# Mutations in a nanobody designed against riboflavin synthase

Target, riboflavin synthase from Virgibacillus: MFTGIIQDIGRVRQIAKQGDTIRLSINMNKLDRNNLDVGDSIAVNGVCLTVSSLYTDVFTADVMPETFHKTNLVYLQRDYPVNLERSLGIAGRFDGHIVTGHVDATVELLNKKRESNALTLQIALPEQQRPQIVEKGSVALDGTSLTVIDVSADGFSISLIPHTQEHTILADKHLGDLLNIETDILGKYVTTLMNSKESGPRIDKSFLDTNGF

Starting nanobody (both chains numbered sequentially, without an antibody numbering scheme): QVQLVESGGGSVQAGGSLRLSCVASGDTFKIKSSGWFRQAPGKEREGVAALIRENKPTYYADSVKGRFTVSLDNAKNTVYLQMNSLKPEDTALYYCAAADIPALVLSEKDLYDYWGQGTQVTVSA

Here is the predicted structure of the unmutated complex.
């Protein structure tokens, strides 16, 4: 369980095969290795991974090939920056929104524009995710909890305030780059409920004939 | 188990084009991704381009982006590298590589399990 409040910008130290998995080694900058243990959950660009080893300022995590391929982790190279958030502890503060670390898809950065101190990003929105993205709602991009400003046919927009620009990798993205998207879990439950009402049990002529009516 | 054979190298003047081919044989079902690497004299082997077989996403080194294109012909088990607007800096021995995981990682040559012998590309000023 995560909040979408990024705690560190790490850097990829190494990407290696480990049996049937991919092992990421990541240099930490601000995170304290005294507050992480082997077996803990850590989000890397919003992807929930398990810490497999821990050294001075480096942790490793193993990634299943499917997770690697279906997220923007597949585009990582050595020295690339990544957003890091460790899992919420019992005593932790819940300042963002609920972020599971289960990335739904990757989405393309379409445009960036500076508006005073804010940086507005325009993000592509696949049809599958569209019902869960609403104006003033929450979304996680590369694990960063953000508020949706506008939704249009071409996508949606978010705004990065100076703090988020400085403490996440988002401001340094280039047009065409892919971001991991996780839609708000509340939106997923509402969508499921709405679809269940419209797709409720059907009683038609075929059903009645089969069941002896 | 997998064998990779490159072809298409040669000499060309700056601004010219070449197309490299890499034919895979043997246990080709194991190949999930393919890459092109190059090594200039006195330099480390560096990644050039990569492609995942499923849905064919690609990644390119900054030095070749916009000039080179990697592609795959599944029917022929052949990966191509189309090299346009060649520069003297592109002179190198070019290697085809393949991995049994879906990876676009060019910074870690050790992820690639299978390698060809290389084909020489020489670009004269």
């Amino acid at each position: 369980m995560f909040t979408g409040i990024i705690q560190d910008i790490g850097r990829v130290r190494q990407i290696a095969k480990q049996g049937d998995t991919i092992r990421l080694s990541i240099n930490m900058n601000k995170l304290d290795r005294n507050n992480l243990d082997v077996g803990d959950s850590i989000a890397v660009n919003g992807v929930c991974l398990t810490v497999s080893s821990l050294y001075t300022d480096v942790f490793t995590a193993d990634v299943m090939p499917e997770t690697f391929h279906k997220t923007n982790l597949v585009y990582l190279q050595r020295d690339y920056p990544v957003n890091l958030e460790r899992s919420l502890g019992i005593a932790g503060r819940f300042d963002g929104h609920i972020v599971t670390g289960h990335v739904d898809a990757t989405v393309e950065l379409l445009n960036k524009k500076r508006e005073s101190n804010a940086l507005t990003l325009q993000i592509a929105l696949p049809e599958q995710q569209r019902p869960q993205i609403v104006e003033k709602g929450s979304v996680a991009l590369d694990g960063t909890s953000l508020t949706v400003i506008d939704v249009s046919a071409d996508g949606f927009s978010i705004s990065l305030i100076p703090h988020t620009q400085e403490h996440t990798i988002l401001a340094d993205k280039h047009l065409g780059d892919l971001l991991n998207i996780e839609t708000d879990i509340l939106g997923k439950y509402v969508t499921t409920l709405m679809n269940s009402k419209e797709s409720g049990p059907r009683i038609d002529k075929s059903f009645l004939d089969t069941n002896g009516f | 188990q997998v064998q990779l054979v490159e072809s298409g190298g040669g000499s060309v003047q700056a601004g010219g084009s070449l197309r490299l081919s890499c034919v895979a044989s043997g246990d080709t079902f194991k190949i999930k991704s393919s890459g092109w690497f190059r090594q200039a004299p006195g330099k480390e082997r560096e990644g050039v381009a990569a492609l995942i077989r499923e849905n064919k996403p690609t990644y390119y080194a900054d030095s070749v982006k916009g000039r080179f294109t990697v592609s795959l012909d599944n029917a022929k088990n052949t990966v191509y590298l189309q090299m346009n607007s060649l520069k003297p800096e592109d002179t190198a021995l070019y290697y085809c590589a393949a991995a049994d995981i879906p990876a676009l990682v060019l910074s870690e040559k050790d992820l690639y399990d299978y390698w060809g012998q290389g084909t020489q590309v020489t670009v004269s000023a």

All structures and effects on binding were predicted by a model, not measured.

1. The CDR3 mutations S107->Q, E108->V and L111->A together made binding far less likely, by the model. In the parent sequence, S107 hydrogen-bonded to target Q77 and R78, E108 bonded to the target's I15 backbone and formed a salt bridge with R78, and L111 lay against target I15, A16 and K17. The variant could not be placed reliably, so no single mutation could be blamed.

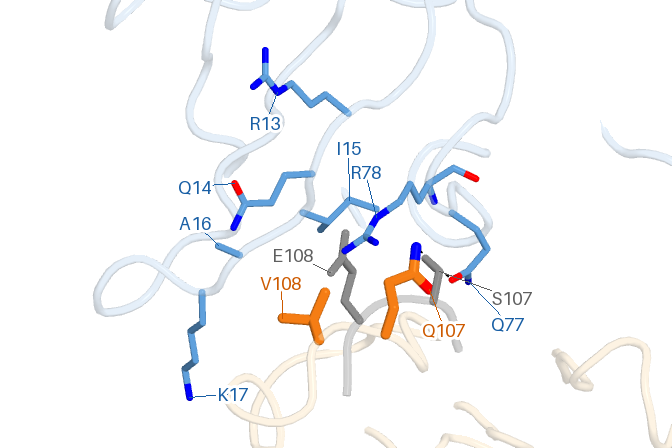
S107->Q and E108->V near target I15, Q77 and R78, with old side chains gray, new ones orange and target residues blue. In every panel, a dashed line is a polar contact in that particular model; only those that persist from model to model count as bonds in the text.

2. With L111->I alone, the model judged the nanobody more likely to bind, and this variant became the parent sequence. Isoleucine touched target I15, A16 and K17 just as leucine had. The contacts did not explain the gain, though branching nearer the backbone may have suited this stretch of the target.

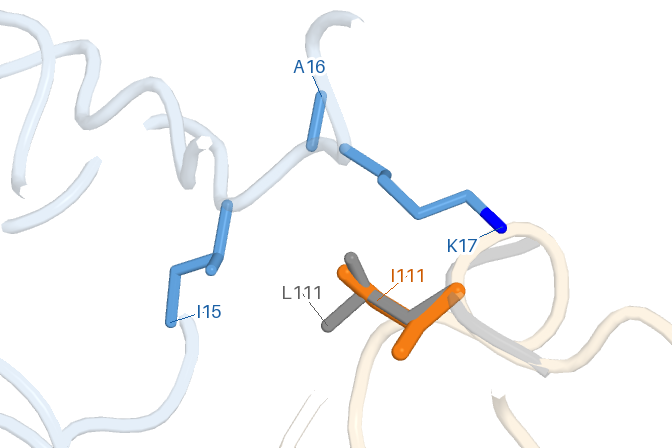
L111->I beside target I15, A16 and K17.

3. E54->S, in CDR2, lowered the predicted likelihood of binding. Glutamate had rested against target H69, which the shorter serine only grazed, and the nanobody's E108 also lost contact with target Q14. Position 54 probably needed more reach than serine offered.

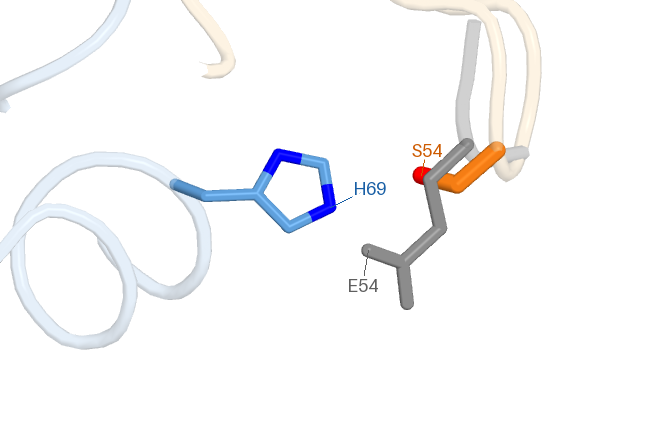
E54->S beside target H69.

4. A variant carrying V105->L, S107->R and D113->S was much less likely to bind in the model. L105 still touched target I15. R107 gained a salt bridge to target D79, but lost the hydrogen bonds to Q77 and brought its positive charge close to R78. S113 gave up the salt bridge to target K17, and the nanobody's E108 and I111 loosened their hold on target I15. The new charge pair apparently could not offset these changes.

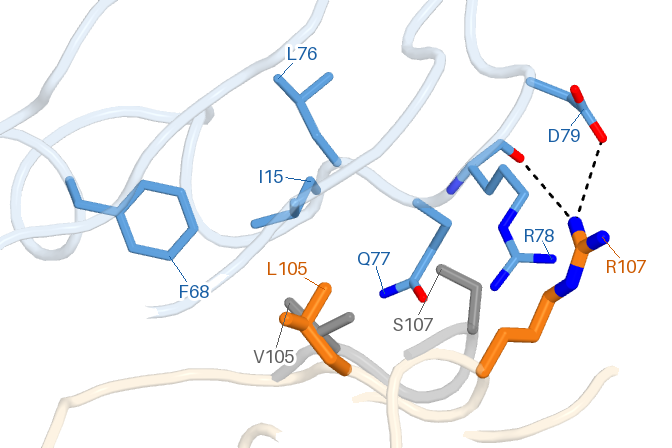
S107->R and V105->L near target I15, Q77, R78 and D79.

5. Predicted binding fell sharply with Y59->N, L104->R and I111->E. Y59, in CDR2, had leaned on target Q77 and hydrogen-bonded to Y80, while L104 had covered V74 and Y75 of a target helix. No dependable arrangement emerged for the variant. Placing charges at 104 and 111, both previously nonpolar contacts, was plausibly costly, as was losing the tyrosine.

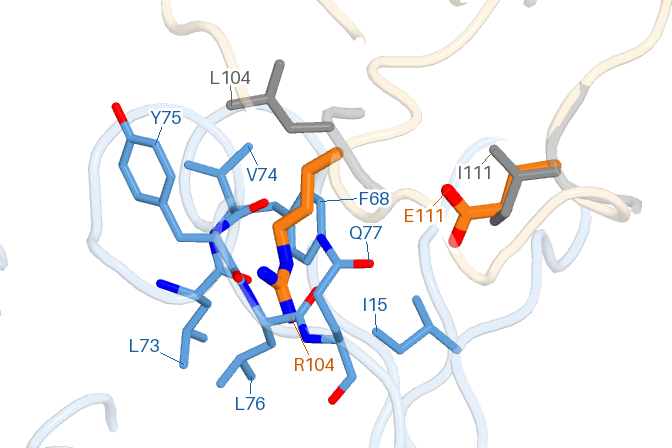
L104->R and I111->E, overlaid on the parent's pose, near target I15, V74 and Y75.

6. I111->Y left the nanobody less likely to bind, by the model. The ring kept the contacts with target I15, A16 and K17 and extended to I22, while the nanobody's I101 reached target P65. However, E108 lost its hydrogen bond to the target's I15 backbone. The bulkier residue may have shifted the loop, trading a well-aligned bond for extra surface contact.

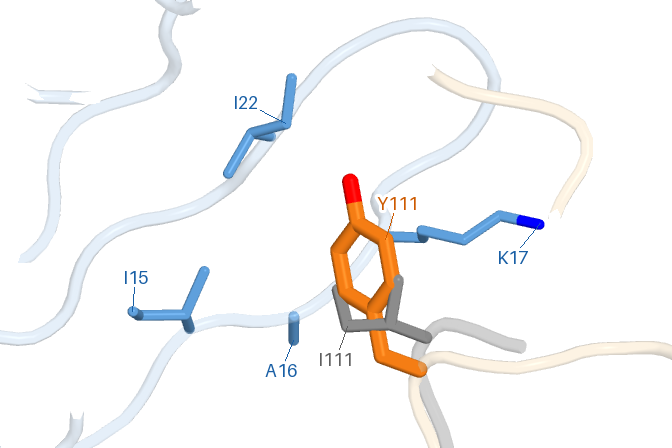
I111->Y beside target I15, A16, K17 and I22.

7. Combining E54->D, P102->E and L106->T made binding much less likely in the prediction. E54 and P102 had both met target H69, P102 had also touched P65, and the L106 backbone had bonded to target Q77. The model found no convincing complex. Replacing proline may have relaxed CDR3 and put a charge against the target helix, but this was not tested separately.

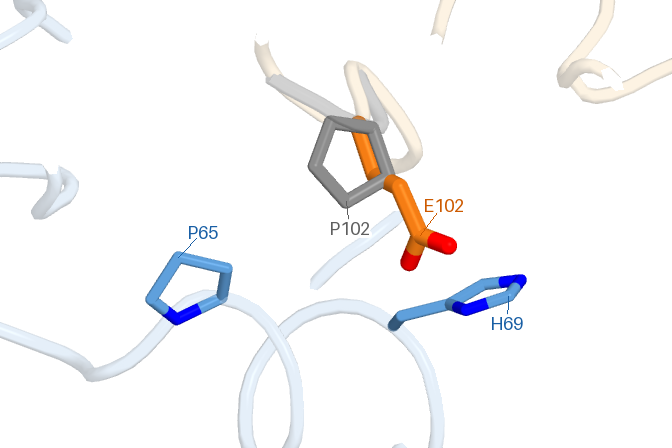
P102->E, overlaid on the parent's pose, beside target P65 and H69.

8. The single mutation E108->L was enough to make predicted binding far less likely. Leucine still lay against target Q14 and I15 and also touched R78, but it could form neither the hydrogen bond to the I15 backbone nor the salt bridge with R78. This suggested that the carboxylate mattered more than filling the space.

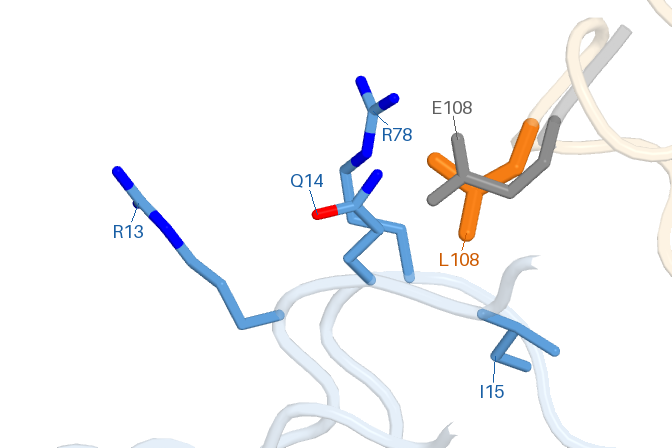
E108->L among target Q14, I15 and R78.

9. The model rated a variant with I52->S, T58->E and A103->L far less likely to bind. Serine abandoned the contact of I52 with target H69, and position 58 remained at the fringe of target Y75. L103 pressed against target I22 and F68, where alanine had only brushed F68. CDR2 also gained a hydrogen bond from E54 to target H69 and contacts with target Y75 and Y80. These gains left the result hard to explain; losing I52 and crowding at 103 were both possible causes.

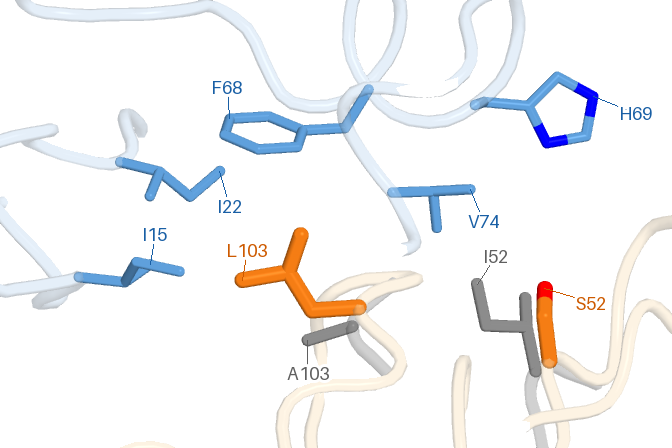
A103->L and I52->S near target I22, F68 and H69.

10. I111->V left the modelled likelihood of binding essentially unchanged and was not retained. Valine kept only the contact with target A16, while the nanobody's D113 settled against target K17. Given the results with leucine and tyrosine, a compact, beta-branched side chain seemed to matter more here than the extent of contact.

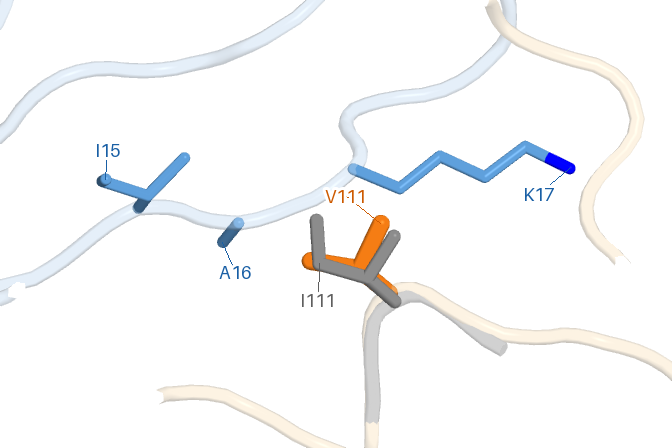
I111->V beside target I15, A16 and K17.

11. Together, I101->M, A103->V and E108->D made the nanobody more likely to bind, by the model, and gave the new parent sequence. Flexible methionine kept the contacts with target K17 and I22 and spread onto D20 and T21. V103 only skimmed target I22 and F68. D108, though shorter than glutamate, preserved the bond to the target's I15 backbone and the salt bridge with R78, while the nanobody's I111 drew away from I15. The wider reach of M101 may have helped, but the credit could not be divided.

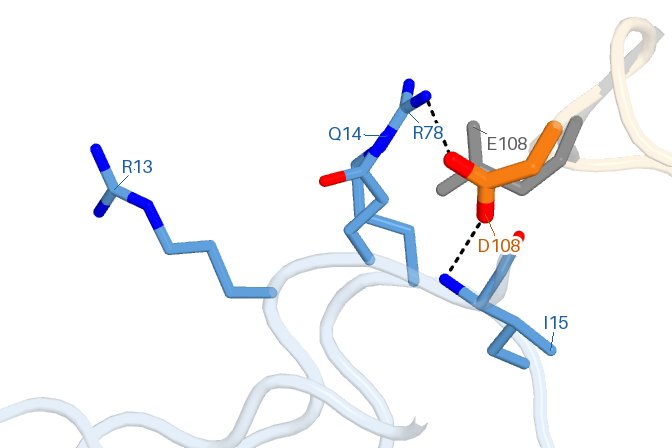
E108->D among target Q14, I15 and R78.

12. Binding became far less likely in the model after L104->V, D108->P and I111->V, and the variant had no reliable placement. Valine at 111 had been tolerated earlier, which pointed toward the other mutations. Proline removed the carboxylate that held target I15 and R78, and V104 offered less reach toward target V74 and Y75.

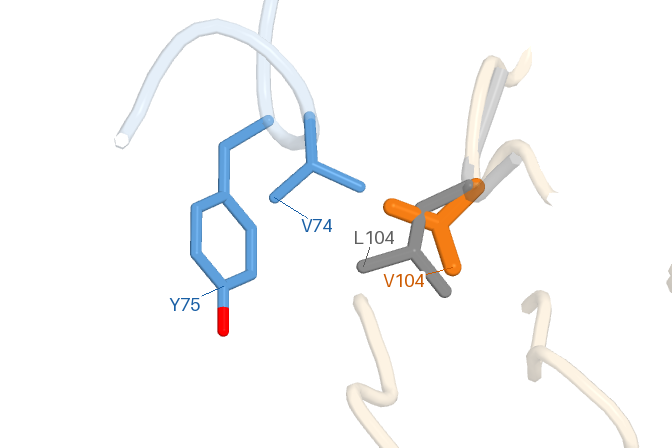
L104->V beside target V74 and Y75.

13. L104->I gave a variant predicted to be less likely to bind. Isoleucine retained the contacts with target V74 and Y75 and the backbone hydrogen bond to Q77. The differences appeared in CDR2, where P57 met target Y75 and E54 lost target H69. The altered branching may have tilted the nanobody, so a swap that helped at 111 did not transfer to 104.

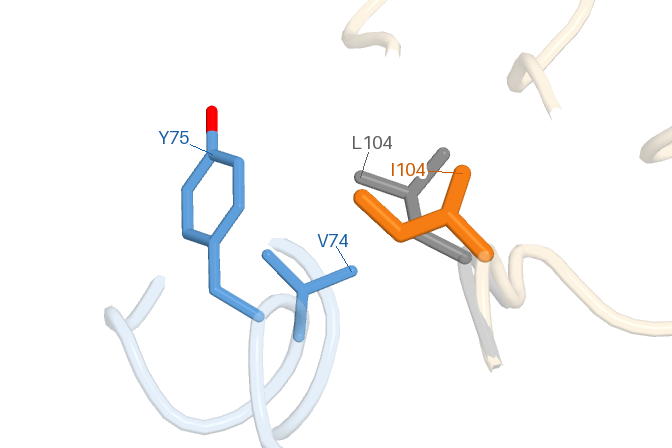
L104->I beside target V74 and Y75.

14. D108->L sharply reduced the predicted likelihood of binding. Leucine rested on target I15 and A16, without the hydrogen bond to the I15 backbone or the salt bridge to R78. The neighbouring S107 also let go of target Q77, and a new contact between the nanobody's Y59 and target Y80 did not compensate. As in variant 8, the acid appeared to anchor this part of CDR3.

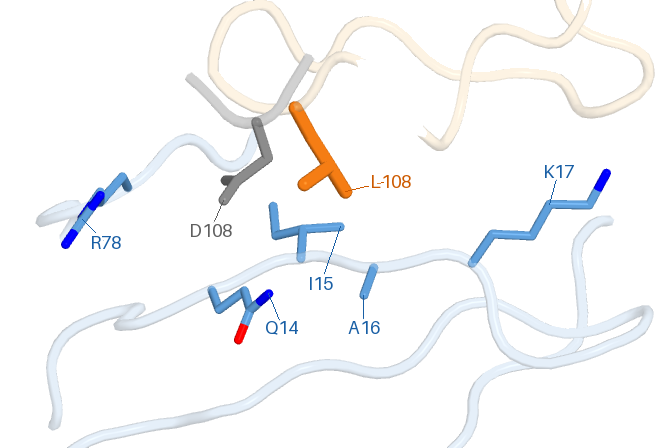
D108->L near target Q14, I15, A16 and R78.

15. By the model, S107->K was about as likely to bind as the parent sequence, which was kept. Lysine lost the serine side chain's hydrogen bonds to the target, but retained the backbone bonds to target Q77 and R78 and still lay against R78. This position therefore seemed to act mainly through its backbone, and a positive charge alone was unlikely to explain variant 4.

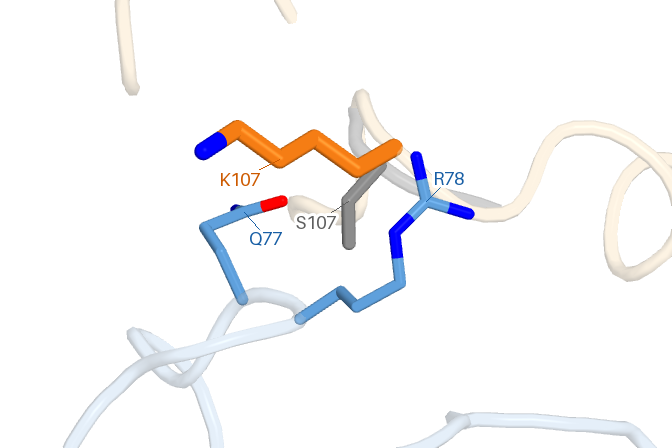
S107->K beside target Q77 and R78.

16. D113->E made no appreciable difference to predicted binding and was not carried forward. Either acid formed the salt bridge with target K17, and the nanobody's V103 gained a contact with target I22. The long, flexible lysine could presumably accommodate both lengths of partner.

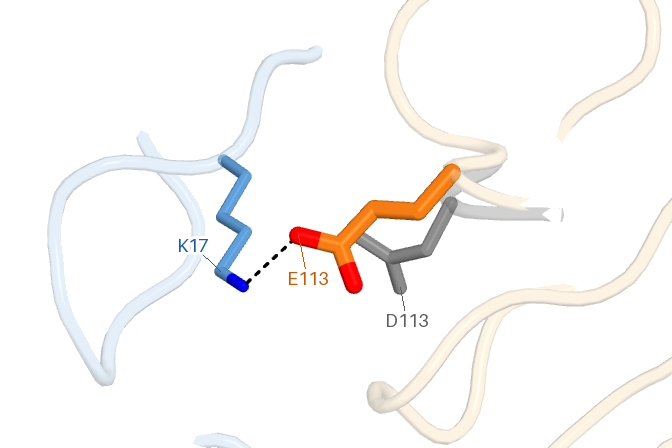
D113->E beside target K17.

The best design was variant 11, which carried I101->M, A103->V, E108->D and L111->I. It had a confidently modelled interface and was predicted to be far more likely to bind than the starting nanobody.

Final sequence: QVQLVESGGGSVQAGGSLRLSCVASGDTFKIKSSGWFRQAPGKEREGVAALIRENKPTYYADSVKGRFTVSLDNAKNTVYLQMNSLKPEDTALYYCAAADMPVLVLSDKDIYDYWGQGTQVTVSA

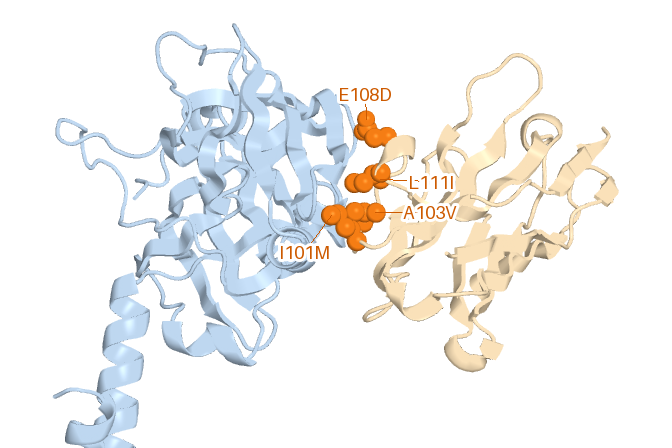
The final complex, with the target pale blue, the nanobody pale orange and side chains that differ from the start as orange spheres.

The predictions favored a binder whose CDR3 carried most of the interface. The clearest preference was for an acid at 108, joining the target's I15 backbone and R78. They also favored leucine at 104 against target V74 and Y75, isoleucine or valine at 111 beside target A16, and enough length at 54 to reach target H69. Methionine at 101 and valine at 103 were supported only in combination with D108. Position 113 accepted either acid opposite target K17, and 107 accepted serine or lysine with its backbone bonds to target Q77 and R78 intact. The nanobody's I52, Y59, D100, P102, V105 and L106 completed the interface but were never tested individually.

The changes to avoid, by the model, were a nonpolar residue at 108, an aromatic ring at 111, beta-branching at 104 and shortening 54 to serine. Added contact was no dependable gain when it came at the expense of the hydrogen bonds holding CDR3 to the target.